The target is a DUF1870 domain-containing protein from Enterobacterales.

Target sequence: MNNFELKQLRKLLFLSPSEAAEEIGNVETRTWQRWEKGERAIPLDVISKIQMLALTRQERLSVEPDSNDYNYQYIELFDDFINVSGVKSIVKWRLAQSVAAQLLLERESEAWRMEEIIQDEG

Starting antibody Fv, with heavy chain (HC) and light chain (LC) each numbered sequentially: VH: QVQLVQSGAEVKKPGASVKVSCKASGYDITFPRTNWVRQAPGQGLEWMGWILAFPDFINYAQKVQGRVTMTADTSTSTAYMDLRSLRSDDTAVYYCARAVVIGLGFAMDVWGQGTTVTVSS VL: DIVMTQTPLSLSVTPGQPASISCKSSQSLVNRFGITLLYWYLQKPGQPPQLLIYKASDRFSGVPDRFSGSGSGTDFTLKISRVEAEDVGIYYCMQTVTGQYTFGQGTKVEIK

Structure prediction before any mutation:
Amino acid sequence: MNNFELKQLRKLLFLSPSEAAEEIGNVETRTWQRWEKGERAIPLDVISKIQMLALTRQERLSVEPDSNDYNYQYIELFDDFINVSGVKSIVKWRLAQSVAAQLLLERESEAWRMEEIIQDEG
Amino acid sequence: QVQLVQSGAEVKKPGASVKVSCKASGYDITFPRTNWVRQAPGQGLEWMGWILAFPDFINYAQKVQGRVTMTADTSTSTAYMDLRSLRSDDTAVYYCARAVVIGLGFAMDVWGQGTTVTVSS
Amino acid sequence: DIVMTQTPLSLSVTPGQPASISCKSSQSLVNRFGITLLYWYLQKPGQPPQLLIYKASDRFSGVPDRFSGSGSGTDFTLKISRVEAEDVGIYYCMQTVTGQYTFGQGTKVEIK
């Protein structure tokens, strides 16, 4: 994996440089940005984590759009994601957004906009 | 050397629960998936699910969803599979297996020795 | 779930002769990125399964070249060019195209 691939996989996962640095790299944002610029070698554990997440994303996209086993909703705010799912994970939140965004056209669905569901929980 | 060592055989009654352990050595269980696969006597292999310790992703087979909990303790390098509300048709050998990325897919490259779970009244 | 159907379910082979196992899936095992997610495992007597083939045709590390996989879409074949005593066991095809992984029923290979 080179610096260009690292950057594109991060963007594909909807992670900001600061989110990827904290959640995947366990480093400061500047260190992550140096990896993406090719100024430093990317650690093997970072490569392993981002590859596994990217391939998990690909697997999620292969689930039928209308399957109950696969019903990711695009939730704009992290706090709302926690409230709906009970899950406190930036990586899980961003992966769910990334999958939902790509499936938008395939599903032609307004239901994955969580605004109605979140208002009912209020 | 990469190795998975599972807990010993269990005999349970219907309605009970069983928790099978899978201790990894020679690698960090945080990064690869740990799959659970069972095999009823004289039958084929049945996938039960996988866990990815980071970021704690879990995917259960539909047939066992609601009755199974998969966990991983990275500090002890041990994965667990807890199957509840046991029935006689849960009698099987239960395997854990490491899955790694090979050829842009997930392959189970290292397997535990298996744990026999017998459910009888 | 994707149904994986193997034929034959049992096979007796004279040592040194070829063997061929078919696996058919109820839908394509090619993911949306063009990767064929079909695997072959061997379970020898009294042992856990072991990986033989990934991506339908690629041999896993340490697997002898007498094992070859082929096929695409929904029709796959595992061939053993010369069956040896150590090849006895149950062969399974498996898919990971969806989030619900499924195995074929297994093909038992025995020596005559």

All structures and binding outcomes described here are computed predictions, not measurements.

Problem. In CDR-H2, HC L52 rests against target M52. What is the effect of changing L to M at HC position 52?

Solution. By the score, the variant is about level with its parent, the best design so far, and the mutation is set aside. HC M52 lies against the same target methionine. One hydrophobic side chain seems to stand in for another of similar size.

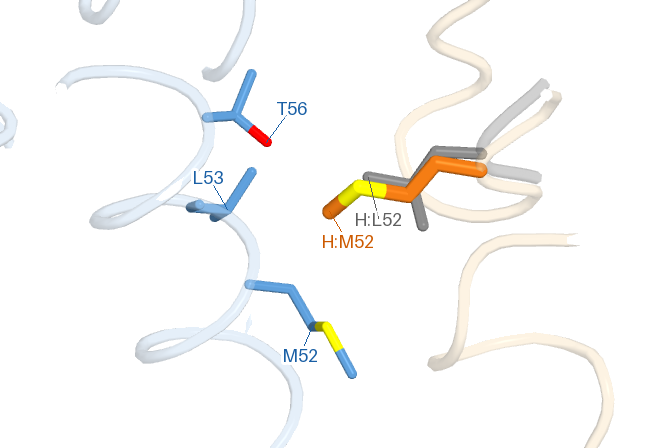
L to M at HC position 52, with the old side chain in gray, the new one in orange, and target M52, L53 and T56 in blue. Throughout, dashed lines are the polar contacts of just the one model drawn; some don't hold up in repeat predictions, and the text doesn't count them.

Problem. LC F33, in CDR-L1, leans on Q58 in a target helix. How does F to Y at LC position 33 fare?

Solution. This variant is inferior by the score, so LC F33 stays. The tyrosine cannot be placed reliably in the model. Its added hydroxyl may be hard to accommodate, but there are no dependable contacts to confirm that.

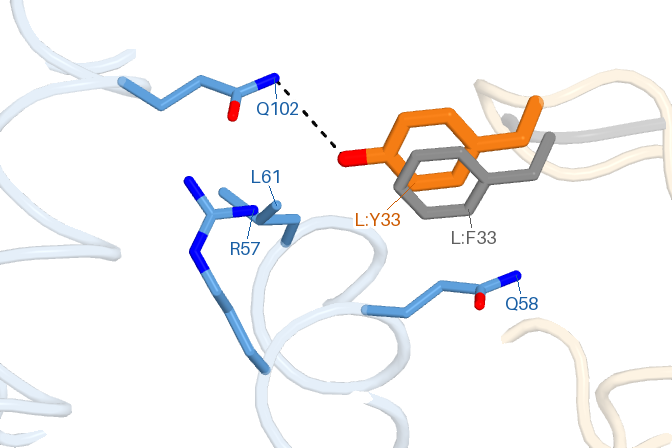
F to Y at LC position 33, shown with target R57, Q58, L61 and Q102.

Problem. HC P55, in CDR-H2, packs against target L53 and V91. What follows from P to G at HC position 55?

Solution. The variant is far superior by the score and becomes the parent. The backbone of HC G55 forms a hydrogen bond with S89 in a target loop, and nearby HC F57 gains contact with target V91. Proline restricts the backbone and lacks an amide hydrogen, whereas glycine allows many conformations. That freedom probably lets the loop settle into a closer fit, with the phenylalanine taking over some of the hydrophobic contact.

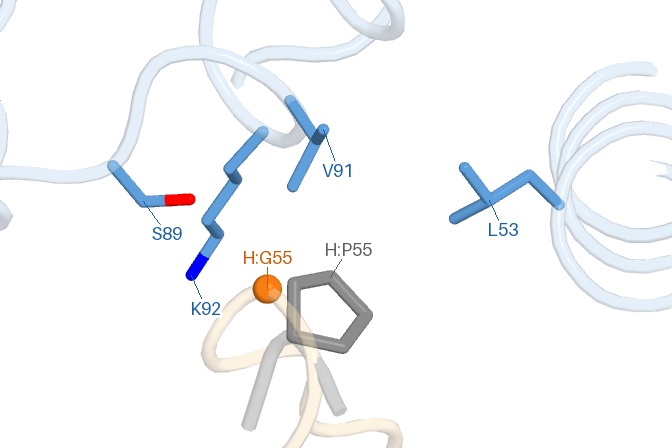
P to G at HC position 55, shown with target L53, S89, V91 and K92.

Problem. Next door, HC D56 touches target V87 and makes a backbone hydrogen bond to target K92. How does D to L at HC position 56 compare?

Solution. The score is essentially unchanged, and the parent keeps its aspartate. HC L56 preserves both contacts, while HC V101 picks up one with target M52. A backbone bond needs no particular side chain, which may explain why charged and hydrophobic residues serve about equally here.

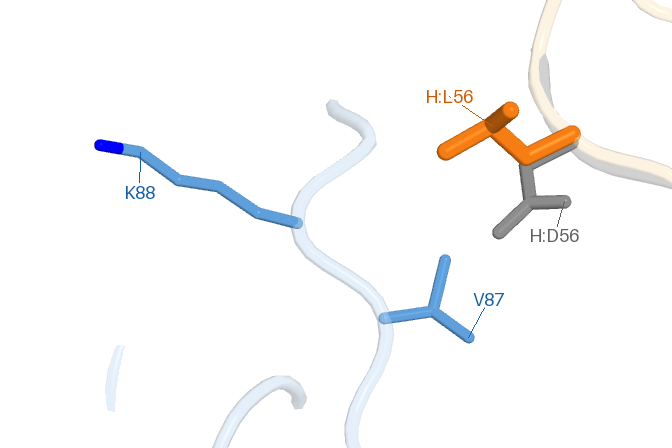
D to L at HC position 56, shown with target V87 and K88.

Problem. HC L104, in CDR-H3, only grazes target L55. What happens with L to G at HC position 104?

Solution. The result is inferior by the score, and the leucine remains. HC G104 makes faint contact with target L55 and Q58, so the contacts explain little. The larger side chain may support the shape of the loop, which glycine would leave more mobile.

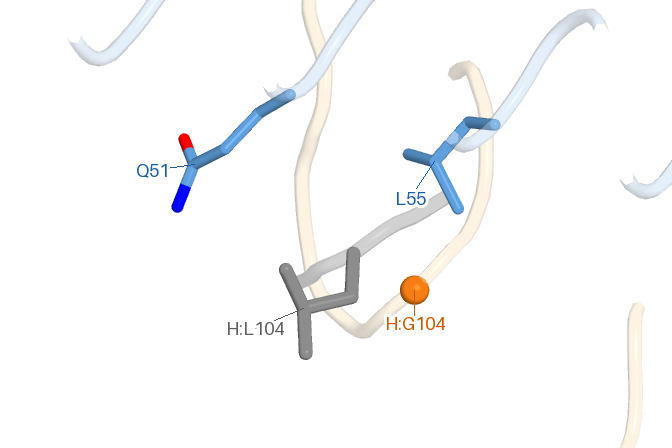
L to G at HC position 104, shown with target Q51 and L55.

Problem. In the parent carrying HC G55, HC L52 still sits against target M52. What does L to M at HC position 52 do in this setting?

Solution. Here the variant is superior by the score, and the mutation is carried forward. HC M52 lightly brushes target L53 and T56. Elsewhere, HC V101 gains packing with target M52, and HC F106 loses its contact with target E59. These shifts offer no clear cause. Since the same mutation is neutral alongside HC P55, a plausible inference is that the glycine lets the loop make better use of a flexible methionine.

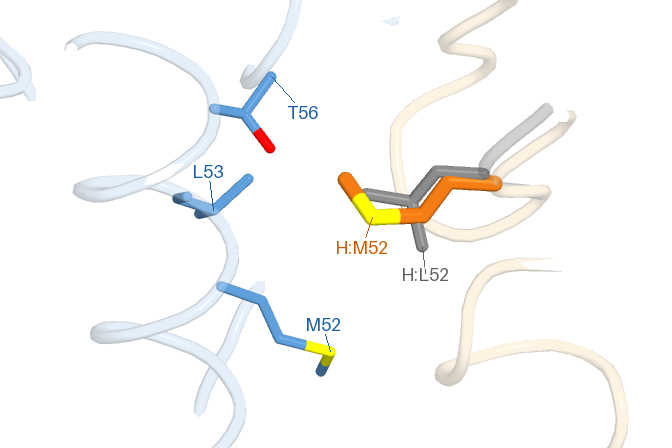
L to M at HC position 52, shown with target M52, L53 and T56.

Problem. LC G99, in CDR-L3, lies just within reach of target E59 and V63. Where does G to K at LC position 99 leave the design?

Solution. By the score it is inferior, so the glycine is retained. LC K99 keeps only a glancing contact with target V63 and forms no salt bridge with target E59. The lysine probably adds bulk and charge without finding a partner, and it may also constrain the backbone.

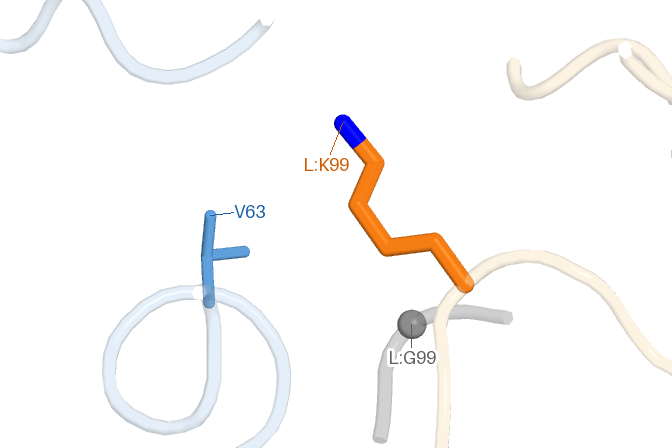
G to K at LC position 99, shown with target V63.

Problem. With HC M52 now in place, HC L104 skims target Q51 and L55. How does L to G at HC position 104 perform on this parent?

Solution. Again the variant is inferior by the score and is dropped. HC G104 has just a slight contact with target L55. A loss in both backgrounds strengthens the suggestion that this side chain has a structural role beyond its sparse target contacts.

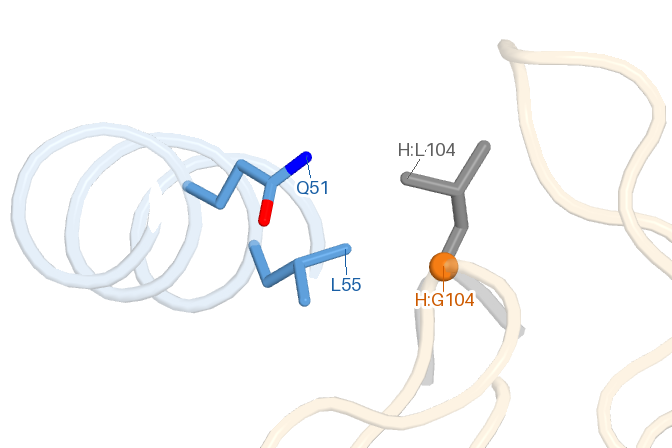
L to G at HC position 104, drawn beside target Q51 and L55.

Problem. HC P32, in CDR-H1, has marginal contact with target M52. What comes of P to A at HC position 32?

Solution. The mutation gives a design that is superior by the score, and this becomes the parent. HC A32 touches target M52 just as lightly, but neighboring HC F31 regains the packing against target D45 that it has in the starting design. LC R32 also comes near target R107, a potentially repulsive pairing. The benefit is probably indirect, with a less rigid loop positioning HC F31 better.

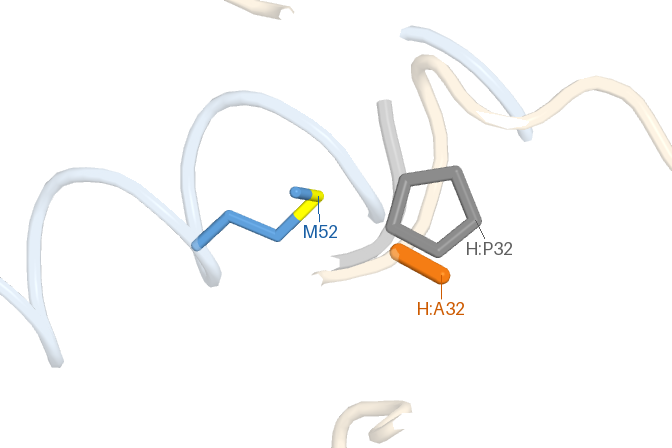
P to A at HC position 32, shown with target M52.

Problem. HC R33, also in CDR-H1, forms a hydrogen bond with target T56 and a salt bridge with target E59. What is the result of R to N at HC position 33?

Solution. The variant proves inferior by the score, and the arginine stays. HC N33 makes neither interaction and merely brushes target M52, while HC G55 loses its bond to target S89. HC W50 gains a hydrogen bond to target E59, HC F106 packs against that glutamate, and HC F54 reaches target E23. These additions apparently cannot replace the reach and positive charge of arginine.

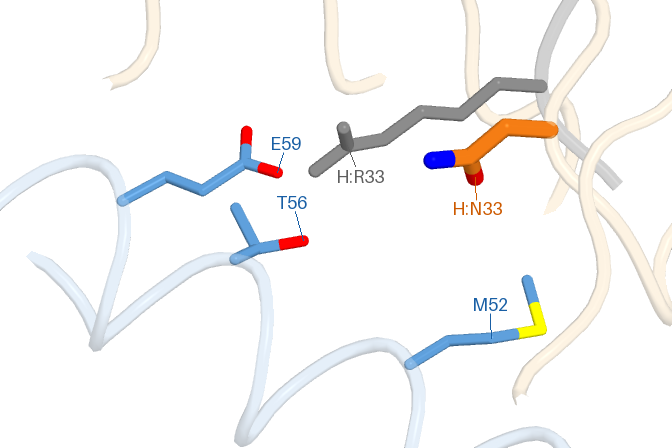
R to N at HC position 33, shown with target M52, T56 and E59.

Problem. The ring of HC F54, in CDR-H2, nestles against target I24, K49 and L53, all in helices. How does the design respond to F to D at HC position 54?

Solution. It is far inferior by the score, so the parent stands. HC D54 holds no stable contact with the target, and the bond between HC G55 and target S89 disappears. Although target K49 is positively charged, no salt bridge forms. The site probably favors a large ring that covers its nonpolar surface, which a short carboxylate cannot do.

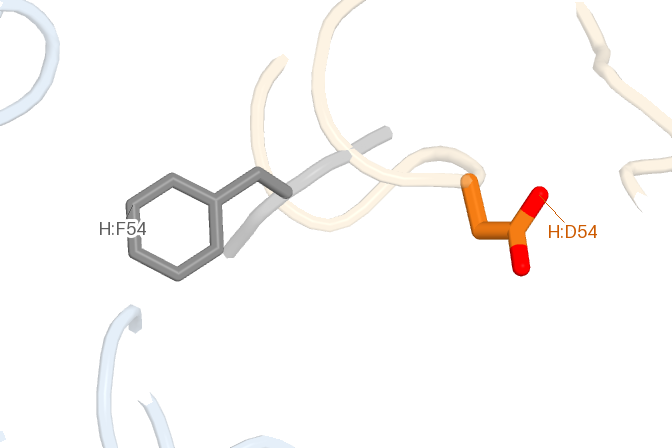
F to D at HC position 54, with the old binder overlaid on the new pose and no target residue near enough to draw.

Problem. LC Y101, in CDR-L3, lies against target E59 and forms a hydrogen bond with it. What does Y to P at LC position 101 do?

Solution. Variant and parent are roughly tied by the score, and the tyrosine is kept. LC P101 has no lasting contact with the target, so the contacts alone do not explain the tie. Perhaps the tyrosine adds little while HC R33 also engages target E59.

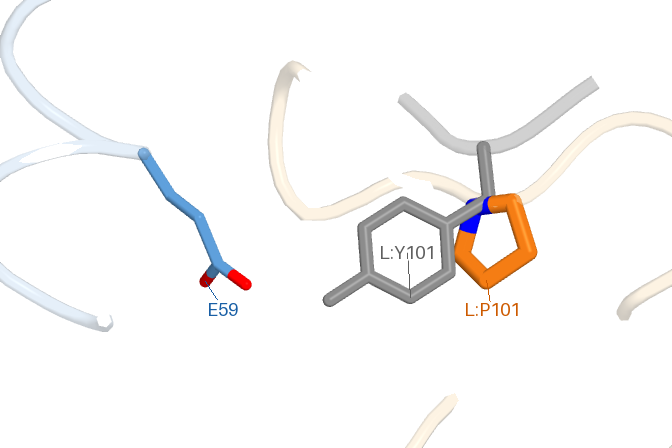
Y to P at LC position 101, shown with target E59.

Problem. The parent's HC F54 contacts target I24, K49 and L53. How does F to Y at HC position 54 compare?

Solution. The two are comparable by the score, and phenylalanine remains. HC Y54 still packs against target K49 and L53, gives up target I24, and adds a hydrogen bond to the backbone of target E23. The shared ring probably does most of the work, with the new bond roughly offsetting the lost packing.

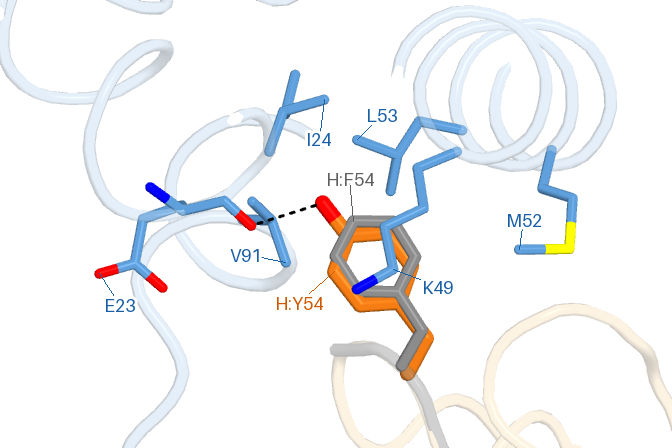
F to Y at HC position 54, shown with target E23, I24, K49, M52, L53 and V91.

Problem. HC L104 is in light contact with target Q51 and L55. What is the effect of L to I at HC position 104?

Solution. There is no appreciable change in the score, and the mutation is not adopted. HC I104 grazes target L55. Taken with the glycine variants, this suggests that hydrophobic bulk matters here more than exact branching.

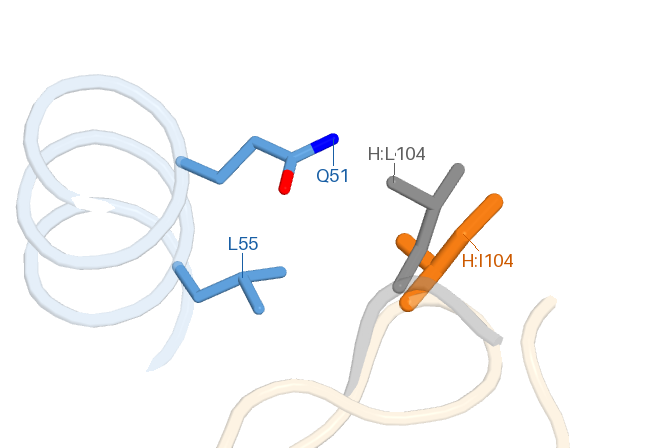
L to I at HC position 104, shown with target Q51 and L55.

The best design combines P to A at HC position 32, L to M at HC position 52 and P to G at HC position 55. It is far superior to the start by the score, and its interface is predicted with confidence.

Final sequence: VH: QVQLVQSGAEVKKPGASVKVSCKASGYDITFARTNWVRQAPGQGLEWMGWIMAFGDFINYAQKVQGRVTMTADTSTSTAYMDLRSLRSDDTAVYYCARAVVIGLGFAMDVWGQGTTVTVSS VL: DIVMTQTPLSLSVTPGQPASISCKSSQSLVNRFGITLLYWYLQKPGQPPQLLIYKASDRFSGVPDRFSGSGSGTDFTLKISRVEAEDVGIYYCMQTVTGQYTFGQGTKVEIK

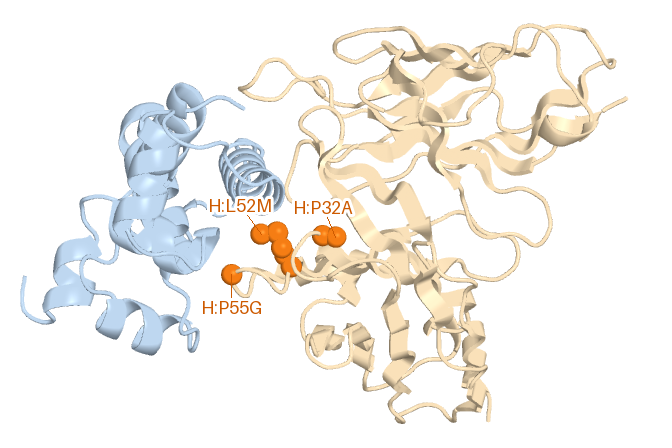
The whole final complex, with the target in pale blue, the binder in pale orange, and side chains that differ from the start as orange spheres.

For this target, the predictions favor aromatic and hydrophobic side chains spread over a largely helical surface. HC F54 covers target I24, K49 and L53, and tyrosine serves about as well. HC F57 spans target L53, T56, V91, K92 and L95. HC M52, V101 and F106 gather around target M52, while HC F31 meets target D45 and K49, and LC F33 meets target Q58.

Among polar contacts, they favor arginine at HC position 33, reaching target T56 and E59. LC R32 pairs with target E106, though no variant tests its value. HC position 56 tolerates leucine, and LC position 101 tolerates proline.

Loop shape also appears to matter. The predictions prefer glycine at HC position 55 and alanine at HC position 32 to proline, yet favor a bulky aliphatic residue over glycine at HC position 104. They disfavor asparagine at HC position 33, tyrosine at LC position 33, lysine at LC position 99 and, most strongly, aspartate at HC position 54.